# An antibody Fv against an archaeal DUF2240 protein

The starting design is an antibody Fv that meets its target mainly through CDR-H2, CDR-H3 and CDR-L3. The target is a DUF2240 family protein from a Candidatus Bathyarchaeota archaeon, possibly a single domain of it. All structures and binding effects described here come from computation, and none is an experimental finding.

Target: MTDISKFNDKELAFLRIICSSEHKHISQDVVREKLVEAEIIDPDEFKDLKKGLLYSGVIGIVYGNITLEKEEISDLLTI

Starting Fv: VH: QVQLQQSGDDLVKPGASVKLSCKASGYTFTEYNMDWIKQRPGQGLEWIGRIHPGWGLPYYNEIFKGKATLTVDISSSTAYIQLSSLSSEDSAVYFCARPIRKKGAMDYWGQGTSVTVSS VL: DIQMTQSPASLSASVGETVTITCRTSGDKKSKRAWYQQKQGKSPQLLVYNISTLADGVPSRFSGSGSVTQYTLKISSLQPEDFGNYYCQHSRLLSRTFGGGTKVEIK

A model of the two together, with the target as the first chain:
């Protein structure tokens, strides 16, 4: 069972940006820009943050767009 | 002109909750973080937390987790802080402040809201 | 969490004197640093950010300097309006920390 308490604050912010997108599908450049502009990460942190979520199977990448691969996370992050 | 207008002072009973507001004008509300700062009478400044209005992402000083809840209403460009289970230690002036993007320094501050907790 | 020490906690000085307030922190090169002035009953006002950049409208008698781990606010030729409280600030992405404050009083 997916447990969002295992995500750190930066990962939760990343996932919230995806879950707020119209189709749970958003350009990785846009995700990076939003995280940096919100002062959640420095620009050099994006690659490792994305890589961690990608390799754990939580997100995917299709033609430069990030997709949410575990739909249950969207419901767990809804406030 | 950038302005942060805070709600009026409040006198509250121990154990109650209070919700304070900070209305922003003169800039794009969703593009800047909003910080909240506590100052007890005769004491220094204590950072409570911040929220990003664009994504609703609050981050708290550890000592205020469970005490403070930060929210925003984008349609009214207003940030809120709710303080729960009030005690005398919560009697203070509460400021909202807007940091300069990527600089971490707050260039605009609200006028402060005084909360007094008394029996 | 960031360790911060602001010193002195208070000082007394005469108009025309030069004073220095120091902030020490465990932060790194990616952290941001600022100084604020707060007069009695008023909101804090930004004086210096990024260690040494003066905020708009701040008199040139204020200056900031130092390193990542120790930075100072210098007030040259104190004026009557400079008496009050001063706070350093450390900021890193998700968090901020204020120093304990320095009360600058007339001697």
């Amino acid at each position: 069972m997916t447990d969002i308490s295992k995500f750190n604050d930066k990962e939760l912010a990343f996932l919230r940006i995806i879950c707020s997108s119209e189709h749970k599908h958003i350009s990785q450049d846009v995700v990076r820009e939003k995280l940096v502009e919100a002062e959640i990460i420095d620009p050099d942190e994006f690659k490792d943050l994305k890589k961690g979520l990608l390799y754990s199977g939580v997100i995917g990448i299709v033609y430069g767009n990030i997709t949410l691969e575990k739909e249950e996370i969207s419901d767990l992050l809804t406030i | 002109q950038v302005q942060l207008q805070q709600s009026g002072d409040d006198l509250v009973k121990p154990g109650a909750s209070v919700k304070l507001s900070c209305k922003a004008s003169g800039y794009t509300f969703t593009e800047y973080n909003m910080d909240w700062i506590k100052q007890r009478p005769g004491q220094g400044l204590e950072w409570i937390g911040r929220i990003h209005p664009g994504w609703g992402l609050p981050y708290y000083n550890e000592i205020f987790k469970g005490k403070a809840t930060l929210t925003v209403d984008i349609s009214s460009s207003t940030a809120y802080i709710q303080l729960s289970s009030l005690s005398s230690e919560d009697s203070a002036v509460y400021f909202c402040a807007r940091p300069i993007r990527k600089k971490g320094a707050m260039d605009y501050w609200g006028q402060g809201t005084s909360v007094t907790v008394s029996s | 969490d960031i360790q911060m020490t602001q010193s002195p906690a208070s000082l007394s000085a005469s108009v025309g004197e030069t004073v220095t307030i120091t902030c020490r922190t465990s932060g790194d090169k990616k952290s941001k640093r600022a100084w604020y002035q707060q007069k009695q009953g008023k909101s804090p006002q930004l004086l210096v950010y990024n260690i040494s950049t003066l905020a708009d409208g701040v008199p040139s008698r204020f200056s900031g300097s130092g390193s990542v781990t120790q930075y100072t606010l210098k007030i040259s030729s104190l004026q009557p309006e400079d008496f009050g409280n001063y706070y350093c600030q450390h900021s890193r992405l998700l968090s901020r920390t204020f120093g304990g404050g320095t009360k600058v009083e007339i001697k």

Binder residues are marked HC (heavy chain) or LC (light chain) and numbered sequentially along each chain; unmarked residues belong to the target.

The Fv sits over a helix end and the acidic loop that follows it. HC Asn33 and HC Arg50 hydrogen-bond to the backbone of Ala38, while HC Trp55, HC Leu57 and HC Tyr59 rest against neighbouring helical surfaces. LC Leu93 and LC Leu94 cover the loop around Ile40, and LC Lys30 and LC Arg92 form salt bridges in the cluster of Asp42, Asp44 and Glu45. Each candidate is built on the incumbent, the best design so far, and compared with it.

## The heavy chain along the helices

The first mutation is HC Y59W, at a CDR-H2 tyrosine that lies against Asp9. Predicted binding is improved, and the candidate becomes the incumbent. Tryptophan touches the same residue, so the benefit may be indirect: HC Trp55 reaches Arg16, LC Arg96 pairs with Glu39, and the backbone hydrogen bond to Glu39 passes from HC Lys102 to HC Gly104.

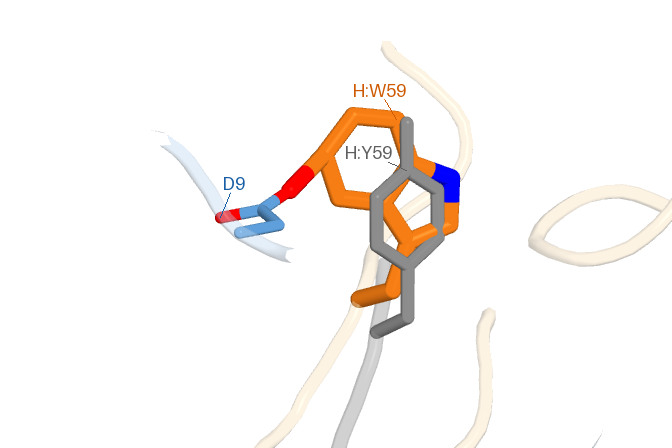
HC Y59W beside Asp9, with the old side chain in gray, the new one in orange and target residues in blue. Each close-up shows one of several predicted models, with close polar atoms joined by dashes; a bond that most other predictions lack is treated as absent in the text.

HC R101K replaces a CDR-H3 arginine that leans on Glu37 and forms a salt bridge with it. The candidate ranks better and is carried forward. Lysine keeps both interactions, while LC Leu93 slips off Ile40. The contacts do not explain the gain.

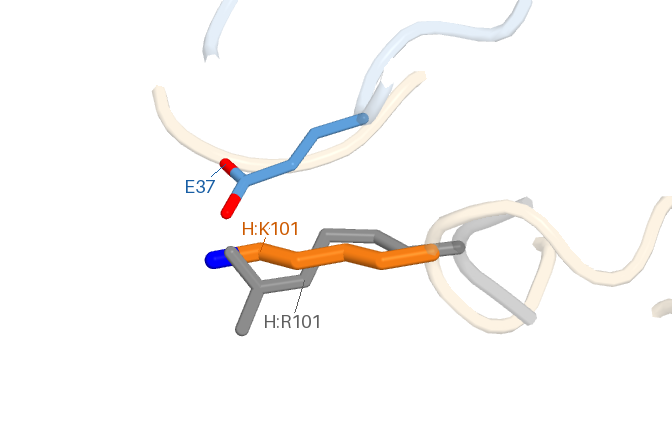
HC R101K with Glu37.

HC W55L and HC K103E come together. The tryptophan spreads over Arg16, Ile17, Lys34, Ala38 and Ile40, with a backbone hydrogen bond to Arg16; the lysine only grazes Glu39. Predicted binding is unchanged, so the incumbent stays. Leucine retains the hydrogen bond and the contacts with Ile17 and Ile40, which may be the essential ones. The glutamate remains peripheral.

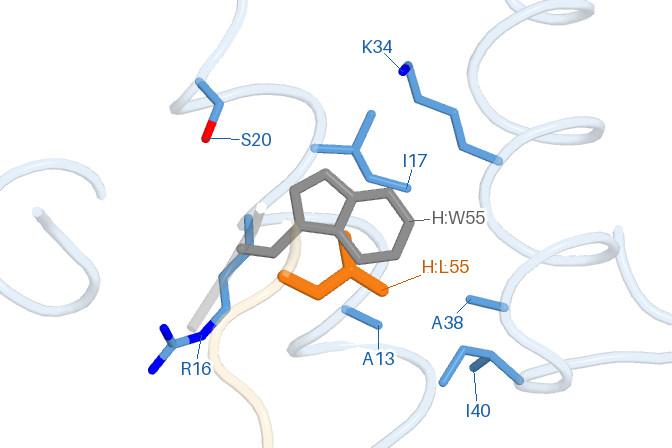
HC W55L among Ala13, Arg16, Ile17, Ser20, Lys34, Ala38 and Ile40.

HC H52Y enlarges a CDR-H2 histidine that scarcely reaches Ala38. This candidate ranks worse. Tyrosine settles against Ala38, but HC Trp55 loses its hydrogen bond, HC Lys101 its packing against Glu37 and HC Lys102 its contact with Val36. The larger ring probably displaces its neighbours.

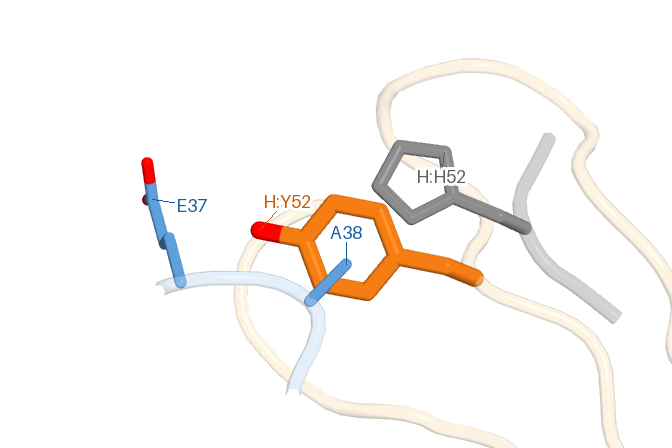
HC H52Y near Glu37 and Ala38.

## The acidic side chains

HC K103R is paired with LC L93H, changing the lysine at the edge of Glu39 and a CDR-L3 leucine that covers Glu39 and Ile41. Predicted binding is sharply reduced. The arginine stays marginal, the histidine trades the leucine's packing for a backbone hydrogen bond to Asp42, and HC Lys101 loses its salt bridge. Lost nonpolar cover is a plausible cause, though neither mutation is tested alone.

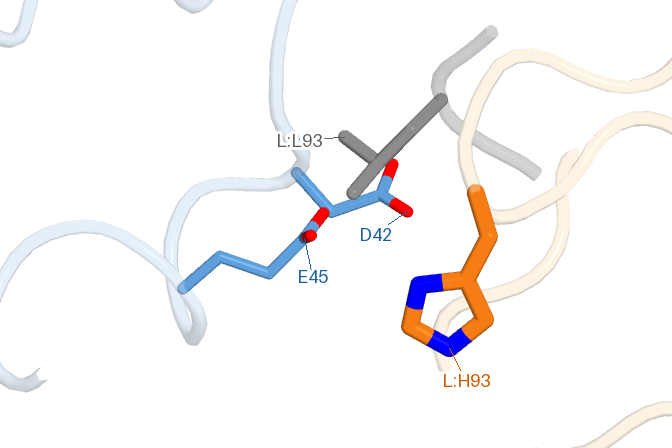
LC L93H with Asp42 and Glu45, the old binder laid onto the new pose.

HC W59R puts a positive charge where tryptophan rests on Asp9. The ranking holds level, and tryptophan is kept. Arginine adds a salt bridge to Asp9, but HC Trp55 and LC Leu94 both leave Ile40, which may cancel the benefit.

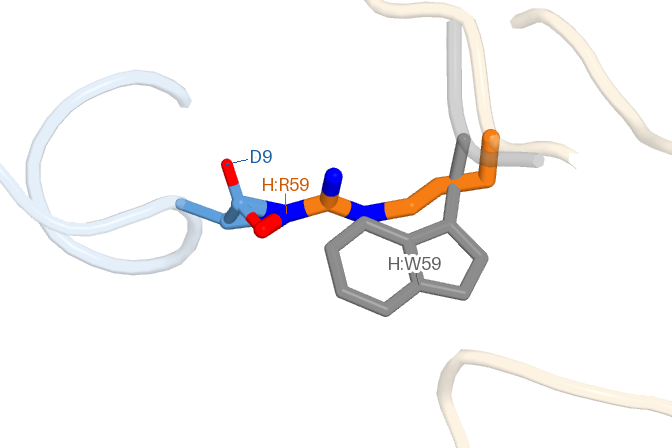
HC W59R next to Asp9.

HC P99R alters a proline at the base of CDR-H3 that hardly meets Glu39. The result ranks worse. Arginine does pair with Glu39, yet LC Leu94 loses Ile40. LC Arg96 already serves that carboxylate, so another cation may add little while sacrificing the proline's hold on loop shape.

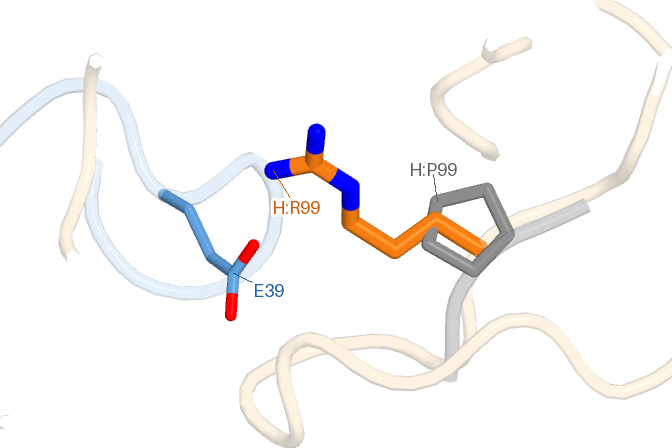
HC P99R with Glu39.

HC K101Y and HC G104R replace the lysine paired with Glu37 and the glycine whose backbone bonds to Glu39. Predicted binding is greatly reduced, and no reliable pose emerges. Losing the charge at one position or crowding the other could each be responsible.

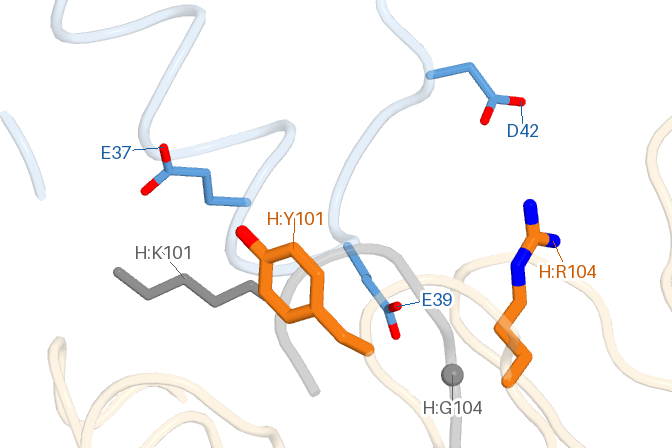
HC G104R and HC K101Y, shown with Glu37, Glu39 and Asp42.

## The heavy-chain rim

HC W59Y restores tyrosine beside Asp9, while HC K102M replaces a lysine that lies on Val36 and Glu37 and bonds to Glu37 backbone to backbone. Predicted binding is unchanged, and neither is adopted. Methionine reproduces the lysine's contacts, suggesting that the charge is dispensable. Tyrosine touches Asp9 and also Ile40, which HC Trp55 releases.

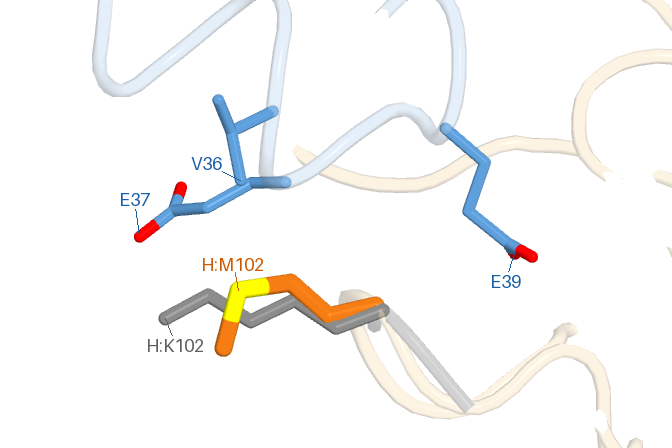
HC K102M beside Val36, Glu37 and Glu39.

HC G56L adds a side chain to a CDR-H2 glycine on the fringe of Arg16 and Ile79. The candidate ranks alongside the incumbent, which stays. Leucine only brushes Arg16 and apparently finds no pocket to fill.

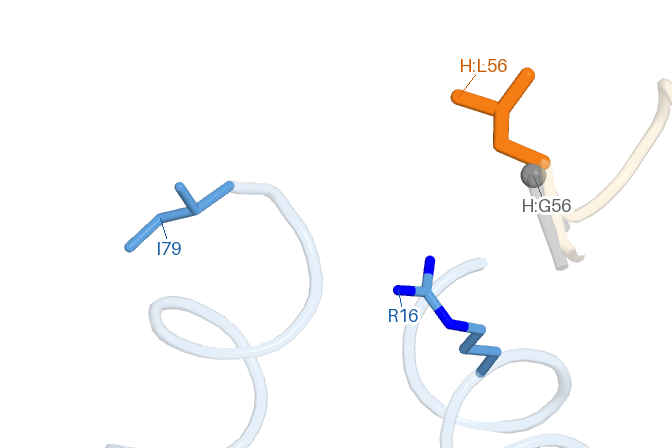
HC G56L near Arg16 and Ile79.

## The light chain over the loop

LC K30D and LC R96F change a CDR-L1 lysine that bridges to Asp42 and Asp44, and the CDR-L3 arginine paired with Glu39. This combination ranks far worse and cannot be placed on the target with confidence. Removing positive charges and adding a negative one opposite an acidic surface probably explains it, although each mutation's share is unknown.

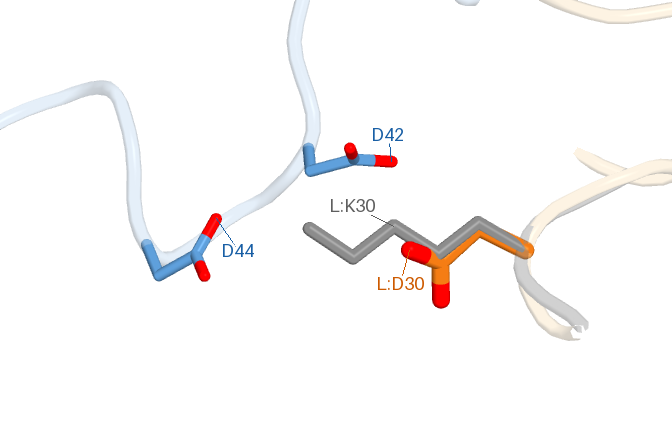
LC K30D with Asp42 and Asp44, the variant laid onto the earlier design's pose.

LC L94S substitutes a small polar residue for the leucine on Ile40. Predicted binding is reduced. Serine hydrogen-bonds to the Glu39 backbone, but the Ile40 contact disappears, as do the hydrogen bonds from HC Asn33 to Ala38 and HC Trp55 to Arg16. New polar contacts seem a poor substitute for hydrophobic packing here.

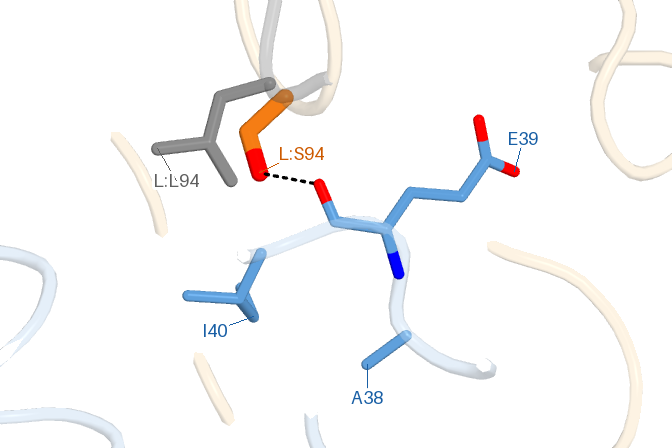
LC L94S with Ala38, Glu39 and Ile40.

## The Ile17 patch and the loop framework

HC W55L returns, now with HC K102G. These replace the broad tryptophan over Ile17 and Ile40 and the lysine along Val36 and Glu37. Predicted binding is improved, making this the new incumbent. Leucine contacts Ala13, Ile17 and Ile40 and keeps the bond to Arg16. Glycine gives up side-chain packing but preserves the backbone bond to Glu37. Smaller residues may let the loops seat more comfortably. Because W55L with K103E makes no difference, the gain cannot be assigned to leucine alone, nor is glycine tested separately.

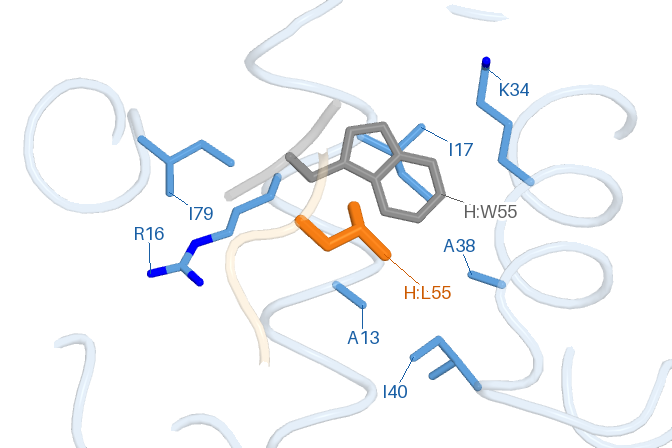
HC W55L amid Ala13, Arg16, Ile17, Lys34, Ala38, Ile40 and Ile79.

LC I51L exchanges a CDR-L2 isoleucine that has no lasting contact with the target. The ranking does not move, and isoleucine is retained. Leucine likewise stays clear of the interface, which probably accounts for the indifference.

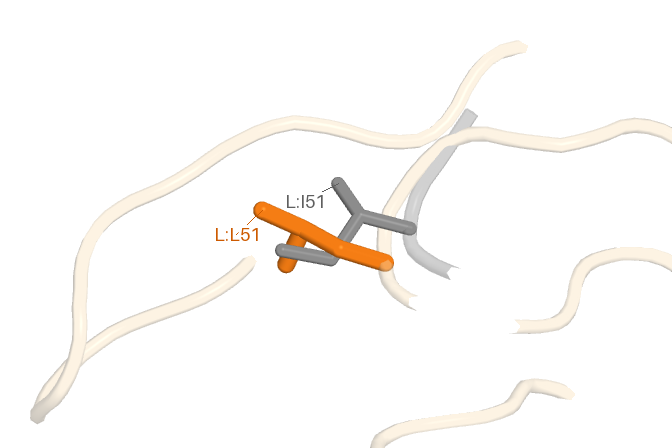
LC I51L, with no target residue close enough to draw.

HC P99K and HC I100F alter adjacent CDR-H3 residues, each only skimming Glu39. The candidate ranks much worse. Lysine pairs with Glu39 and phenylalanine finds no stable partner, while HC Gly102 loses its bond to Glu37 and LC Leu94 leaves Ile40. The echo of P99R suggests a distorted loop base, to which phenylalanine may also contribute.

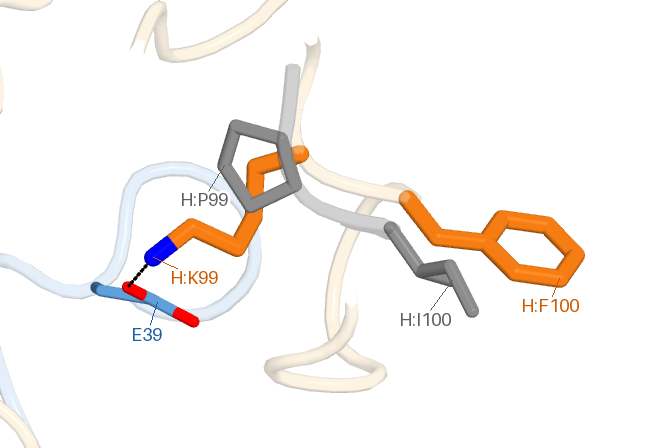
HC P99K and HC I100F near Glu39.

## What the target asks of a binder

The best design carries HC W55L, Y59W, R101K and K102G. It ranks far better than the start, and its interface is predicted with confidence.

Final Fv: VH: QVQLQQSGDDLVKPGASVKLSCKASGYTFTEYNMDWIKQRPGQGLEWIGRIHPGLGLPWYNEIFKGKATLTVDISSSTAYIQLSSLSSEDSAVYFCARPIKGKGAMDYWGQGTSVTVSS VL: DIQMTQSPASLSASVGETVTITCRTSGDKKSKRAWYQQKQGKSPQLLVYNISTLADGVPSRFSGSGSVTQYTLKISSLQPEDFGNYYCQHSRLLSRTFGGGTKVEIK

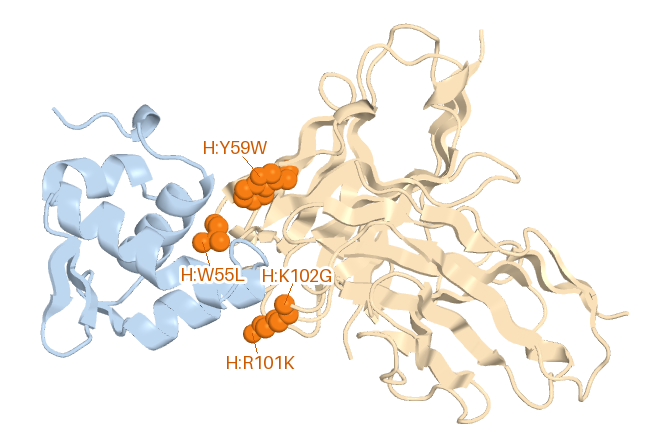
The final complex, with the target in pale blue, the binder in pale orange and side chains that differ from the start as orange spheres.

The predictions favor nonpolar cover over the target's isoleucines: HC Leu55 on Ile17 and Ile40, LC Leu93 on Ile41 and LC Leu94 on Ile40. Around this core they favor positive side chains, with LC Lys30 at Asp44, LC Arg92 at Asp42, LC Arg96 at Glu39 and HC Lys101 against Glu37. Beside Asp9, tryptophan or arginine serves at HC 59.

The segment from Glu37 to Glu39 is held by hydrogen bonds from HC Asn33, HC Arg50 and the backbones of HC Gly102 and HC Gly104, and the models favor leaving it uncrowded. They disfavor tyrosine at HC 52, a cation in place of HC Pro99, polar replacements for the CDR-L3 leucines and removal of the light chain's charge pairs, though several of these lessons rest on combined mutations. An added salt bridge or hydrogen bond is not expected to help when it costs the packing on Ile40.